# Substitutions in a minibinder against a GIY-YIG nuclease family protein

The target was a bacterial GIY-YIG nuclease family protein.

Target sequence: MVPCSPSVRPVRLDCVHRCCDRVFQVSDKYYVYILRAIGDPDRTYMGLTTDVDRRIAEHNSGSQMHTKRYVPWELLTYVVFSEKRKATDFEKYLKSSSGRAFMKKRLL

Starting binder: MEEWVYIEVTLKIGGVEITIGMMFRFPRRRRRRRRRRRRRIITAIIAIARALFSLFMEENPGEEGEEEAEELIAAIRRVAERALEEAEG

Here is the predicted structure of the unmutated complex.
């Protein structure tokens, strides 16, 4: 049995930039973020944005229909992507039943 | 008092660079609580990395892709452990 494709795109260790820093670093990328309601720790919200700080402030302003009932929200975590399609795919996963179960088990 | 901790790992998955940047609260007191929280954070980072590999490694299925993914997972674990160790001071 022979691998037929030379187009394999393996993950390369030499391309991993292992930054371990307590100082927050922001980049203009696509953020898939997860919020947790401070008053209800089992309540989460996830979304996609290019400006996570602004988006969190919008949620906490009480102007967002899906999140205003549980204000205030705190940022739980986010994942940054350099490509919008990858970010969209990950957001879609997180919003599926499997992704919601993953969040409850692994991130909360 | 809790401290915000930022961990960033850049991966190359499916020929695309993806940066996992995670910001979370980390307790500064009680050695036993910090150790438990550290394990949870590292487990979460690994779980996110595995989910990303599952979503984006379509062009390298099989033993070679799995071996490279496991090597990267081990590297991510080491980086996360070091970052949390340094955050403790």
């Amino acid at each position: 049995m022979v691998p037929c494709s030379p187009s394999v795109r393996p993950v390369r260790l030499d391309c991993v930039h292992r930054c371990c820093d307590r100082v927050f670093q922001v980049s203009d990328k696509y953020y898939v973020y997860i919020l947790r309601a401070i008053g209800d720790p089992d309540r989460t919200y996830m979304g996609l944005t290019t400006d996570v700080d602004r988006r969190i402030a919008e949620h906490n302003s009480g102007s967002q229909m899906h999140t205003k009932r549980y204000v205030p929200w705190e940022l739980l975590t986010y994942v940054v992507f350099s490509e919008k399609r990858k970010a969209t795919d990950f957001e879609k996963y997180l919003k599926s039943s499997s992704g919601r179960a993953f969040m409850k088990k692994r991130l909360l | 008092m809790e401290e915000w901790v930022y961990i960033e790992v850049t991966l190359k998955i499916g020929g695309v660079e993806i940066t996992i940047g995670m910001m979370f609260r980390f307790p500064r007191r009680r050695r036993r609580r910090r150790r438990r929280r550290r394990r949870r954070i590292i487990t979460a980072i690994i779980a996110i990395a595995r989910a990303l590999f599952s979503l984006f490694m379509e062009e390298n299925p099989g033993e070679e892709g799995e071996e490279e993914a496991e090597e990267l997972i081990a590297a991510i674990r080491r980086v996360a452990e070091r970052a949390l160790e340094e955050a403790e001071g």

All structures and binding outcomes described here were predicted by computation, and none was measured.

## Step 1: E68Y and A87Y

Binder residues E68 and A87, both in the second helix, had no lasting contact with the target. With tyrosine at both positions, predicted binding was on par with that of the starting design, which was retained. Y87 packed against the target's loop residue R9 without evident benefit, and Y68 found no partner.

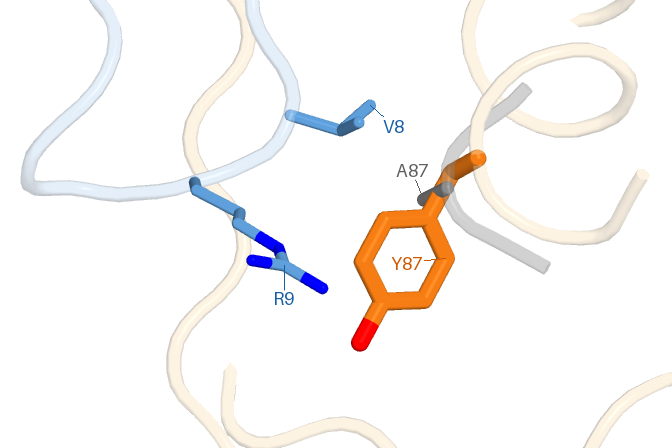
A87Y near target V8 and R9, with the old side chain in gray, the new in orange and target residues in blue. Each close-up shows one of several predicted models, with close polar atoms joined by dashes; some don't hold up in repeat predictions, and the text doesn't count them.

## Step 2: F56A and E71S

F56, in the binder's first helix, packed against target F81, K86 and D89, while E71 in the second helix made no steady contact. The pair of substitutions likely disfavored complex formation and was dropped. The variant could not be placed reliably on the target. Loss of the aromatic ring was the plausible cause, although the two changes were not separated.

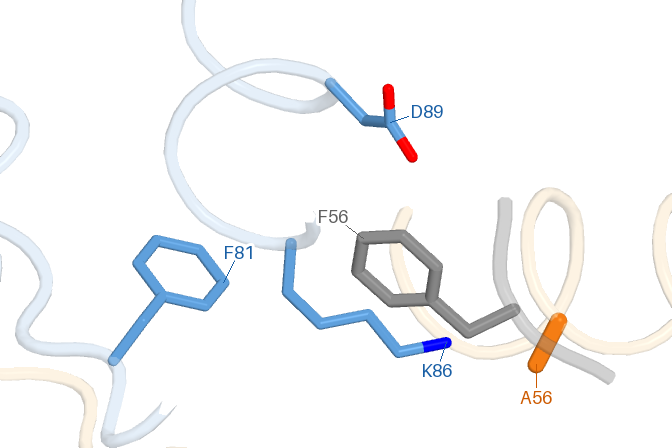
F56A overlaid on the earlier pose, with target F81, K86 and D89.

## Step 3: L55P

The binder's L55 rested on F90 and Y93 of a target helix. Proline here yielded a looser binder in the model, with no dependable pose, and was rejected. Lacking a backbone NH, proline probably distorted the helix that presented L52 and F56.

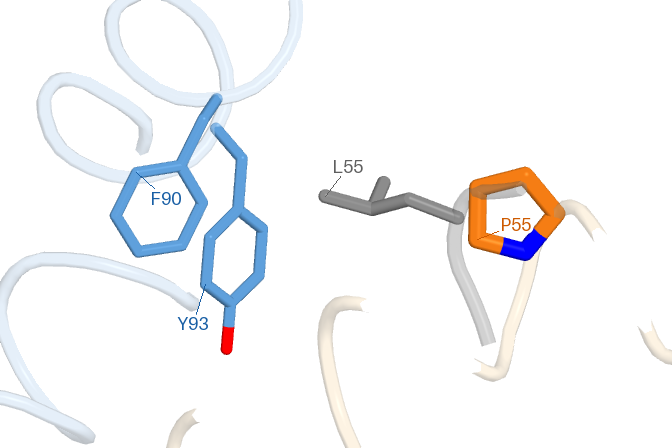
L55P overlaid on the earlier pose, with target F90 and Y93.

## Step 4: I48L

I48, in the binder's first helix, touched target F102 and L107. Computed binding after I48L matched that of the best design so far, so isoleucine stayed. In a shifted pose, leucine kept F102 and traded L107 for the target's V79 and F90. This hydrophobic patch seemed to accept either isomer.

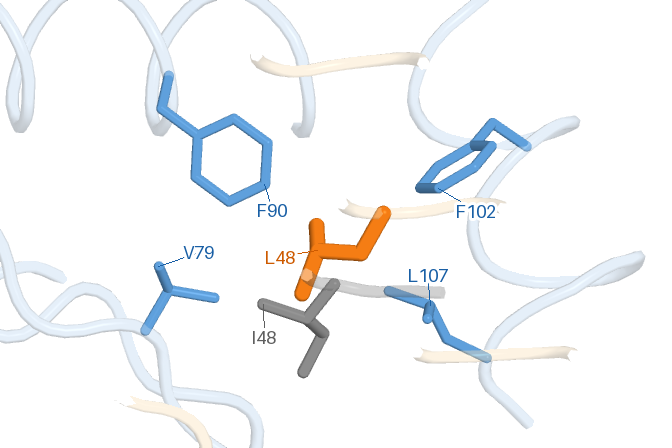
I48L with target V79, F90, F102 and L107.

## Step 5: E8I and E68F

Neither E8, in the binder's first strand, nor E68, in its second helix, steadily touched the target. Together, E8I and E68F were predicted to disfavor complex formation and were discarded. No reliable pose emerged, and the contacts offered no explanation. The tolerance of an aromatic residue at 68 in step 1 cast tentative suspicion on E8I.

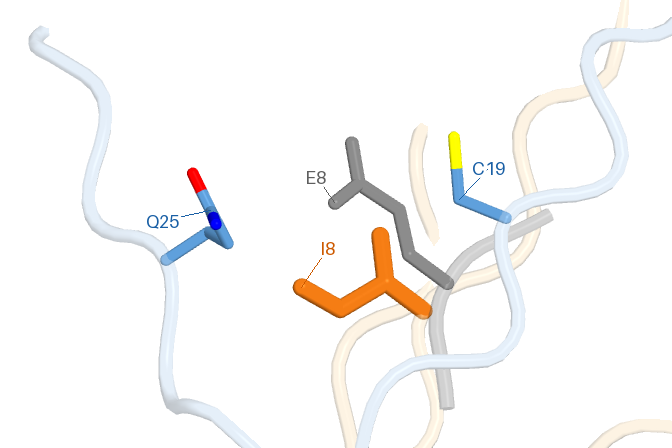
E8I overlaid on the earlier pose, with target C19 and Q25.

## Step 6: F56E

This substitution exchanged the binder's ring against target F81, K86 and D89 for a carboxylate. It yielded a looser predicted binder, without a trustworthy pose, and F56 was retained. Glutamate might have paired with K86, but would also have faced the like charge of D89. Taken with step 2, the result suggested a need for a large nonpolar side chain.

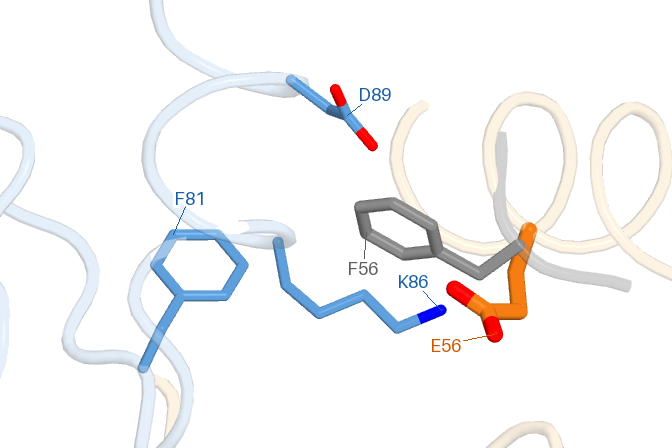
F56E overlaid on the earlier pose, with target F81, K86 and D89.

## Step 7: Y6H

Y6, in the binder's first strand, packed against target Y78. Predicted binding after Y6H was far better than that of the best design so far, and the substitution was carried forward. The pose shifted, and H6 both packed against and hydrogen-bonded to Y78, while its backbone paired with target V11. The smaller ring, able to donate or accept a hydrogen bond, may have let the strand settle against the target's N-terminal loop.

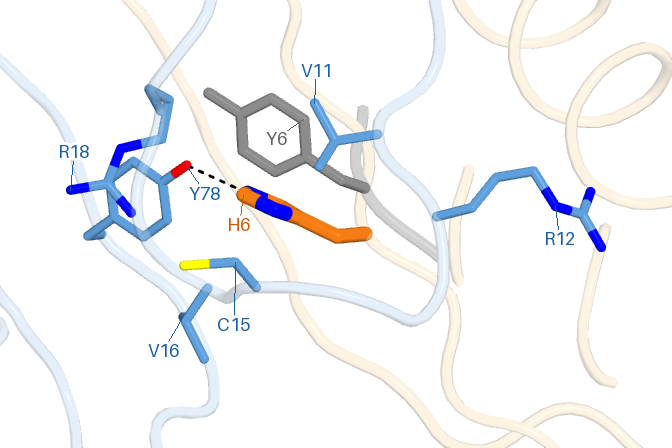
Y6H with the old binder overlaid on the new pose, showing target residues including V11 and Y78.

## Step 8: V16E and F24R

In the binder's second strand, V16 packed against target K86, and F24 had no steady partner. The two substitutions likely favored complex formation, and both joined H6 in the best design so far.

In the adjusted pose, E16 formed a salt bridge with target K86 and hydrogen bonds to the S82 side chain and the backbone of S82 and E83, despite the nearby negative charge of E83. R24 packed on target L76 and hydrogen-bonded to T77 and the backbone of L76 and L107. Binder I13 also gained a backbone hydrogen bond to K86. Polar anchors at both ends of the strand plausibly explained the gain, but neither could be credited alone.

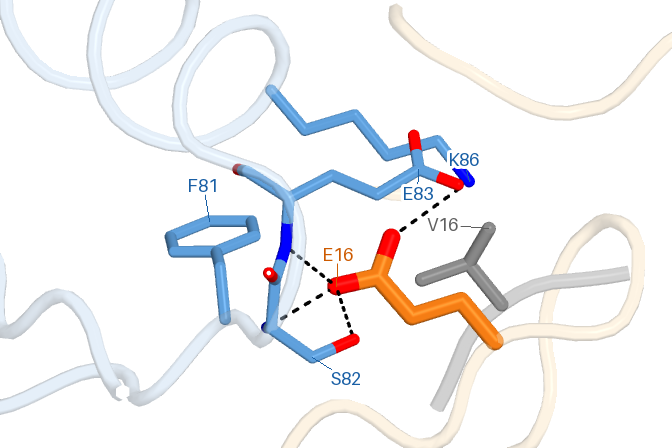
V16E with target F81, S82, E83 and K86.

## Step 9: L55M

Binder L55 still lay against target F90 and Y93. Methionine yielded a binder computed to be equivalent to the best design so far, and was not adopted. M55 kept both partners and reached D89. As the pose moved, binder I7 gained target V11 while binder A51 lost F102, changes that may have offset each other.

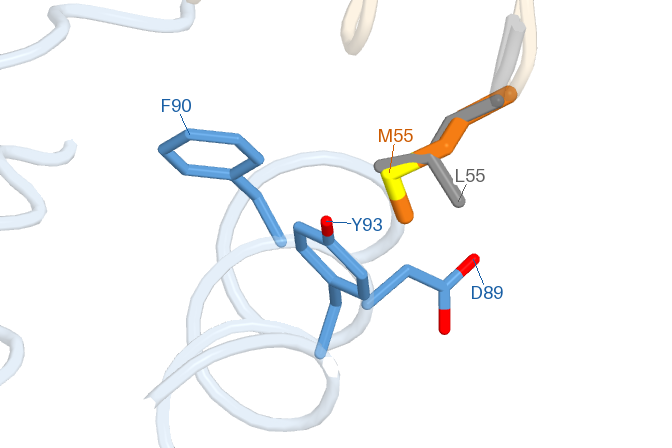
L55M with target D89, F90 and Y93.

## Step 10: L55H

The same leucine, on target F90 and Y93, was next replaced by histidine. Modelled binding was about level with the best design so far, so leucine remained. H55 retained only Y93, but in the shifted pose binder I7, E8 and A83 all engaged target L13. Position 55 appeared tolerant of side chains compatible with a helix.

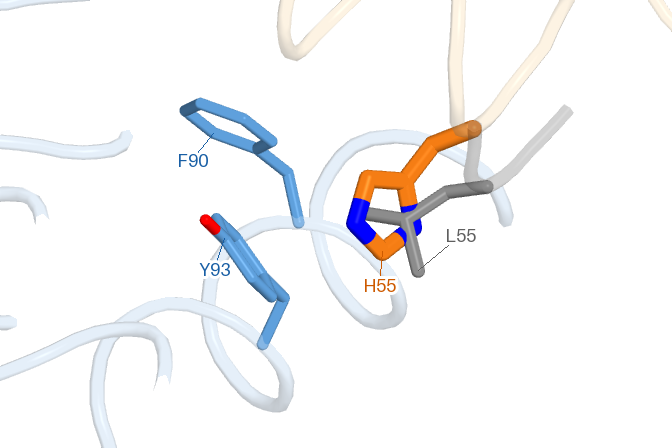
L55H with target F90 and Y93.

## Step 11: E86M

E86, in the binder's second helix, had no persistent target contact. E86M likely left complex formation unaffected and was not kept. The pose shifted, but methionine found no steady partner either, consistent with a position outside the interface.

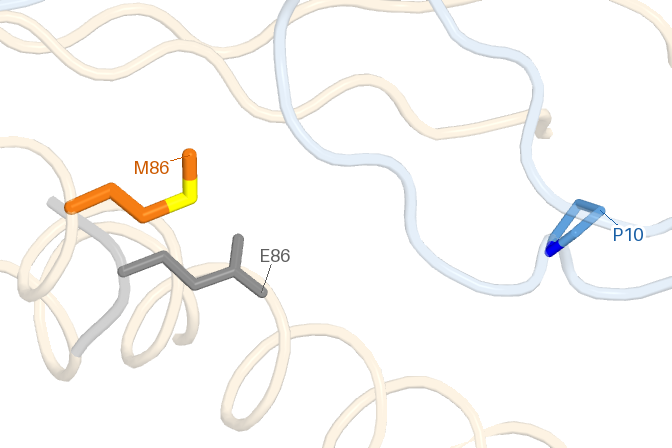
E86M near target P10.

## Step 12: T19V and I20T

In the binder's second strand, T19 packed on target V80 and paired with its backbone, while I20 only grazed Y78. The double substitution yielded a looser binder in the prediction and was set aside. The pose moved, yet V19 preserved both contacts and T20 added a hydrogen bond to the Y78 backbone. Contacts therefore did not explain the decline. One possibility was that threonine weakened hydrophobic packing that supported the strand.

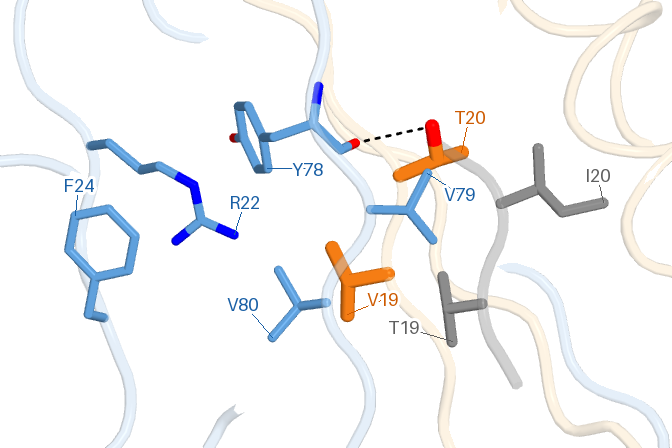
T19V and I20T with target residues including Y78, V79 and V80.

## Step 13: T19L and A44Q

Binder T19 lay against target V80, and A44 in the first helix touched L107. Predicted binding after T19L and A44Q was comparable to that of the best design so far, and neither was retained. In a shifted pose, L19 kept the V80 contacts and added packing on Y78. Q44 hydrogen-bonded to the L107 backbone while binder R24 lost its own bond there, suggesting an exchange with no net gain.

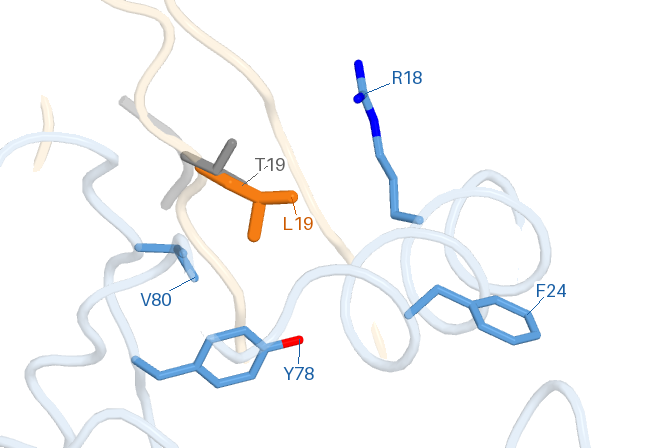
T19L with target R18, F24, Y78 and V80.

## Step 14: W4F and A47E

W4, in the binder's first strand, packed on target E74, and A47 in the first helix met F102 and R106. W4F with A47E likely made little difference to complex formation, and the pair was left out. The pose shifted and F4 lost the E74 contact. E47 packed against both of alanine's partners but formed no salt bridge with R106, so its charge apparently went unused.

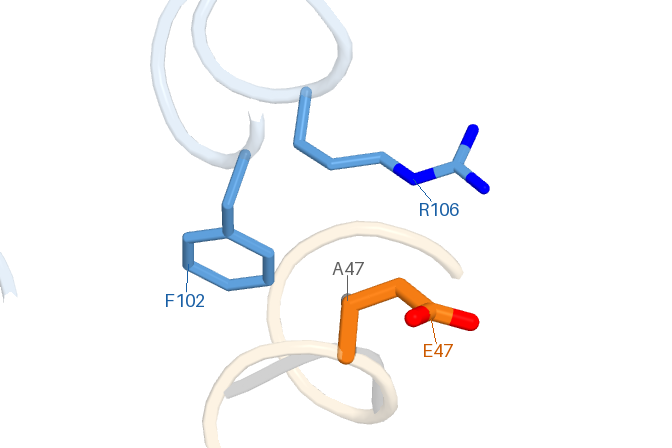
A47E with the old binder overlaid on the new pose, showing target F102 and R106.

## Step 15: G21I and E88W

G21, in the binder's second strand, paired with the backbone of target Y78, whereas E88 in the second helix had no steady contact. The substitutions yielded a binder modelled as equivalent to the best design so far and were not carried forward. I21 kept the pairing and packed on Y78, while W88 remained unengaged. In the altered pose, binder A51 gained target Y93, but H6 and E8 lost their hydrogen bonds to Y78. The added bulk may simply have displaced existing partners of that tyrosine.

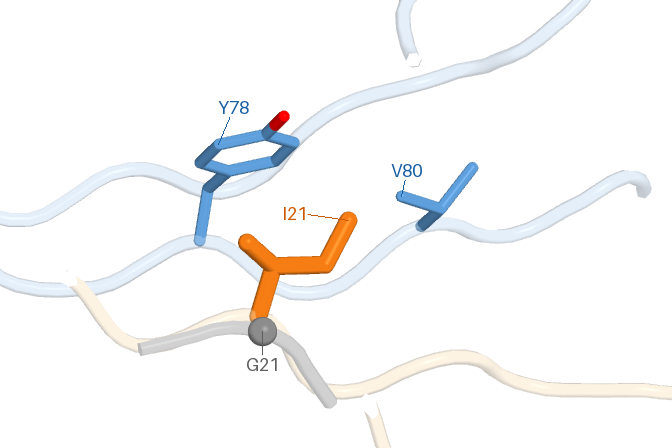
G21I with the old binder overlaid on the new pose, showing target Y78 and V80.

## Step 16: I20K

The binder's I20 made only marginal contact with target Y78. Predicted binding after I20K was far worse than that of the best design so far, and isoleucine was kept. No credible pose was found. Together with step 12, this suggested that position 20 occupied a sheltered, nonpolar setting where a polar group, especially a charged one, was costly.

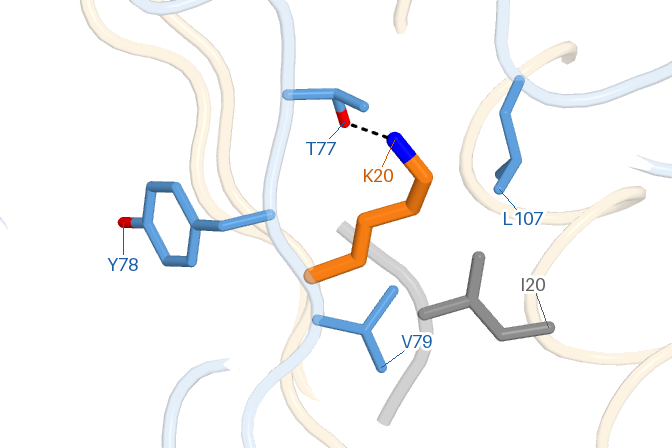
I20K with target T77, Y78, V79 and L107.

## Step 17: L52M and A83R

L52, in the binder's first helix, packed against target V79, F81 and F90, while A83 in the second helix brushed P10. The pair likely left complex formation much as it was and was not adopted. With a shift in pose, M52 lost V79 but kept both phenylalanines, which apparently sufficed. R83 only skimmed target S7, V8 and R9.

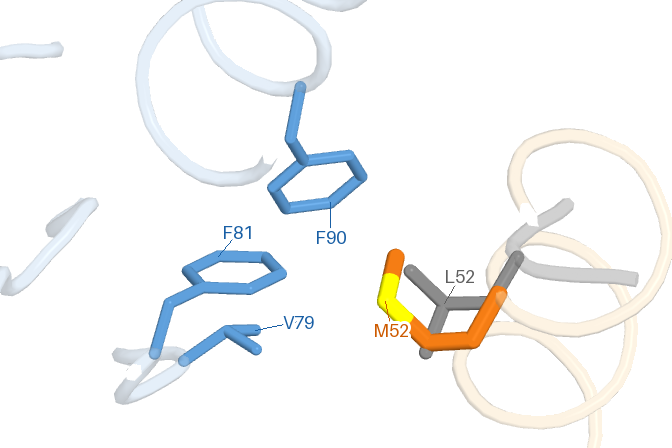
L52M with target V79, F81 and F90.

## What the predictions favored

The best design overall came from step 8. It carried Y6H, V16E and F24R and was predicted to bind far better than the starting design, with a confidently modelled interface.

Final binder: MEEWVHIEVTLKIGGEEITIGMMRRFPRRRRRRRRRRRRRIITAIIAIARALFSLFMEENPGEEGEEEAEELIAAIRRVAERALEEAEG

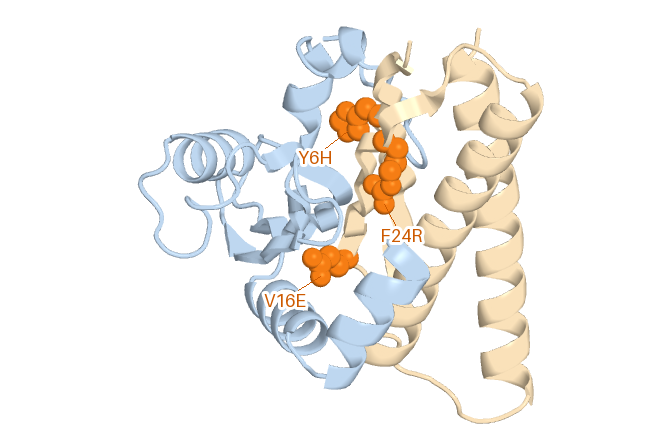
The final complex, with the target in pale blue, the binder in pale orange and side chains differing from the start as orange spheres.

The predictions favored a binder that paired with the target's strand, through the backbones of binder T19, G21 and M23 against target V80, Y78 and L76. Binder E8 and T10 likewise paired with R9 and S7 in the target's N-terminal loop. Histidine at binder position 6, hydrogen-bonded to Y78, gave the one large gain traceable to a single substitution. Glutamate at 16, facing target S82 and K86, and arginine at 24, reaching L76, T77 and L107, were favored as a pair.

The binder's first helix covered a hydrophobic surface formed by target V79, F81, F90, Y93, F102 and L107. The predictions favored an aromatic ring at binder position 56 and accepted similar nonpolar residues at 48 and 52, while 55 also tolerated methionine or histidine. They argued against proline at 55, glutamate at 56 and polar residues at 20, above all lysine, and more tentatively against alanine at 56 and isoleucine at 8. Larger side chains near the end of the second helix brought no predicted gain.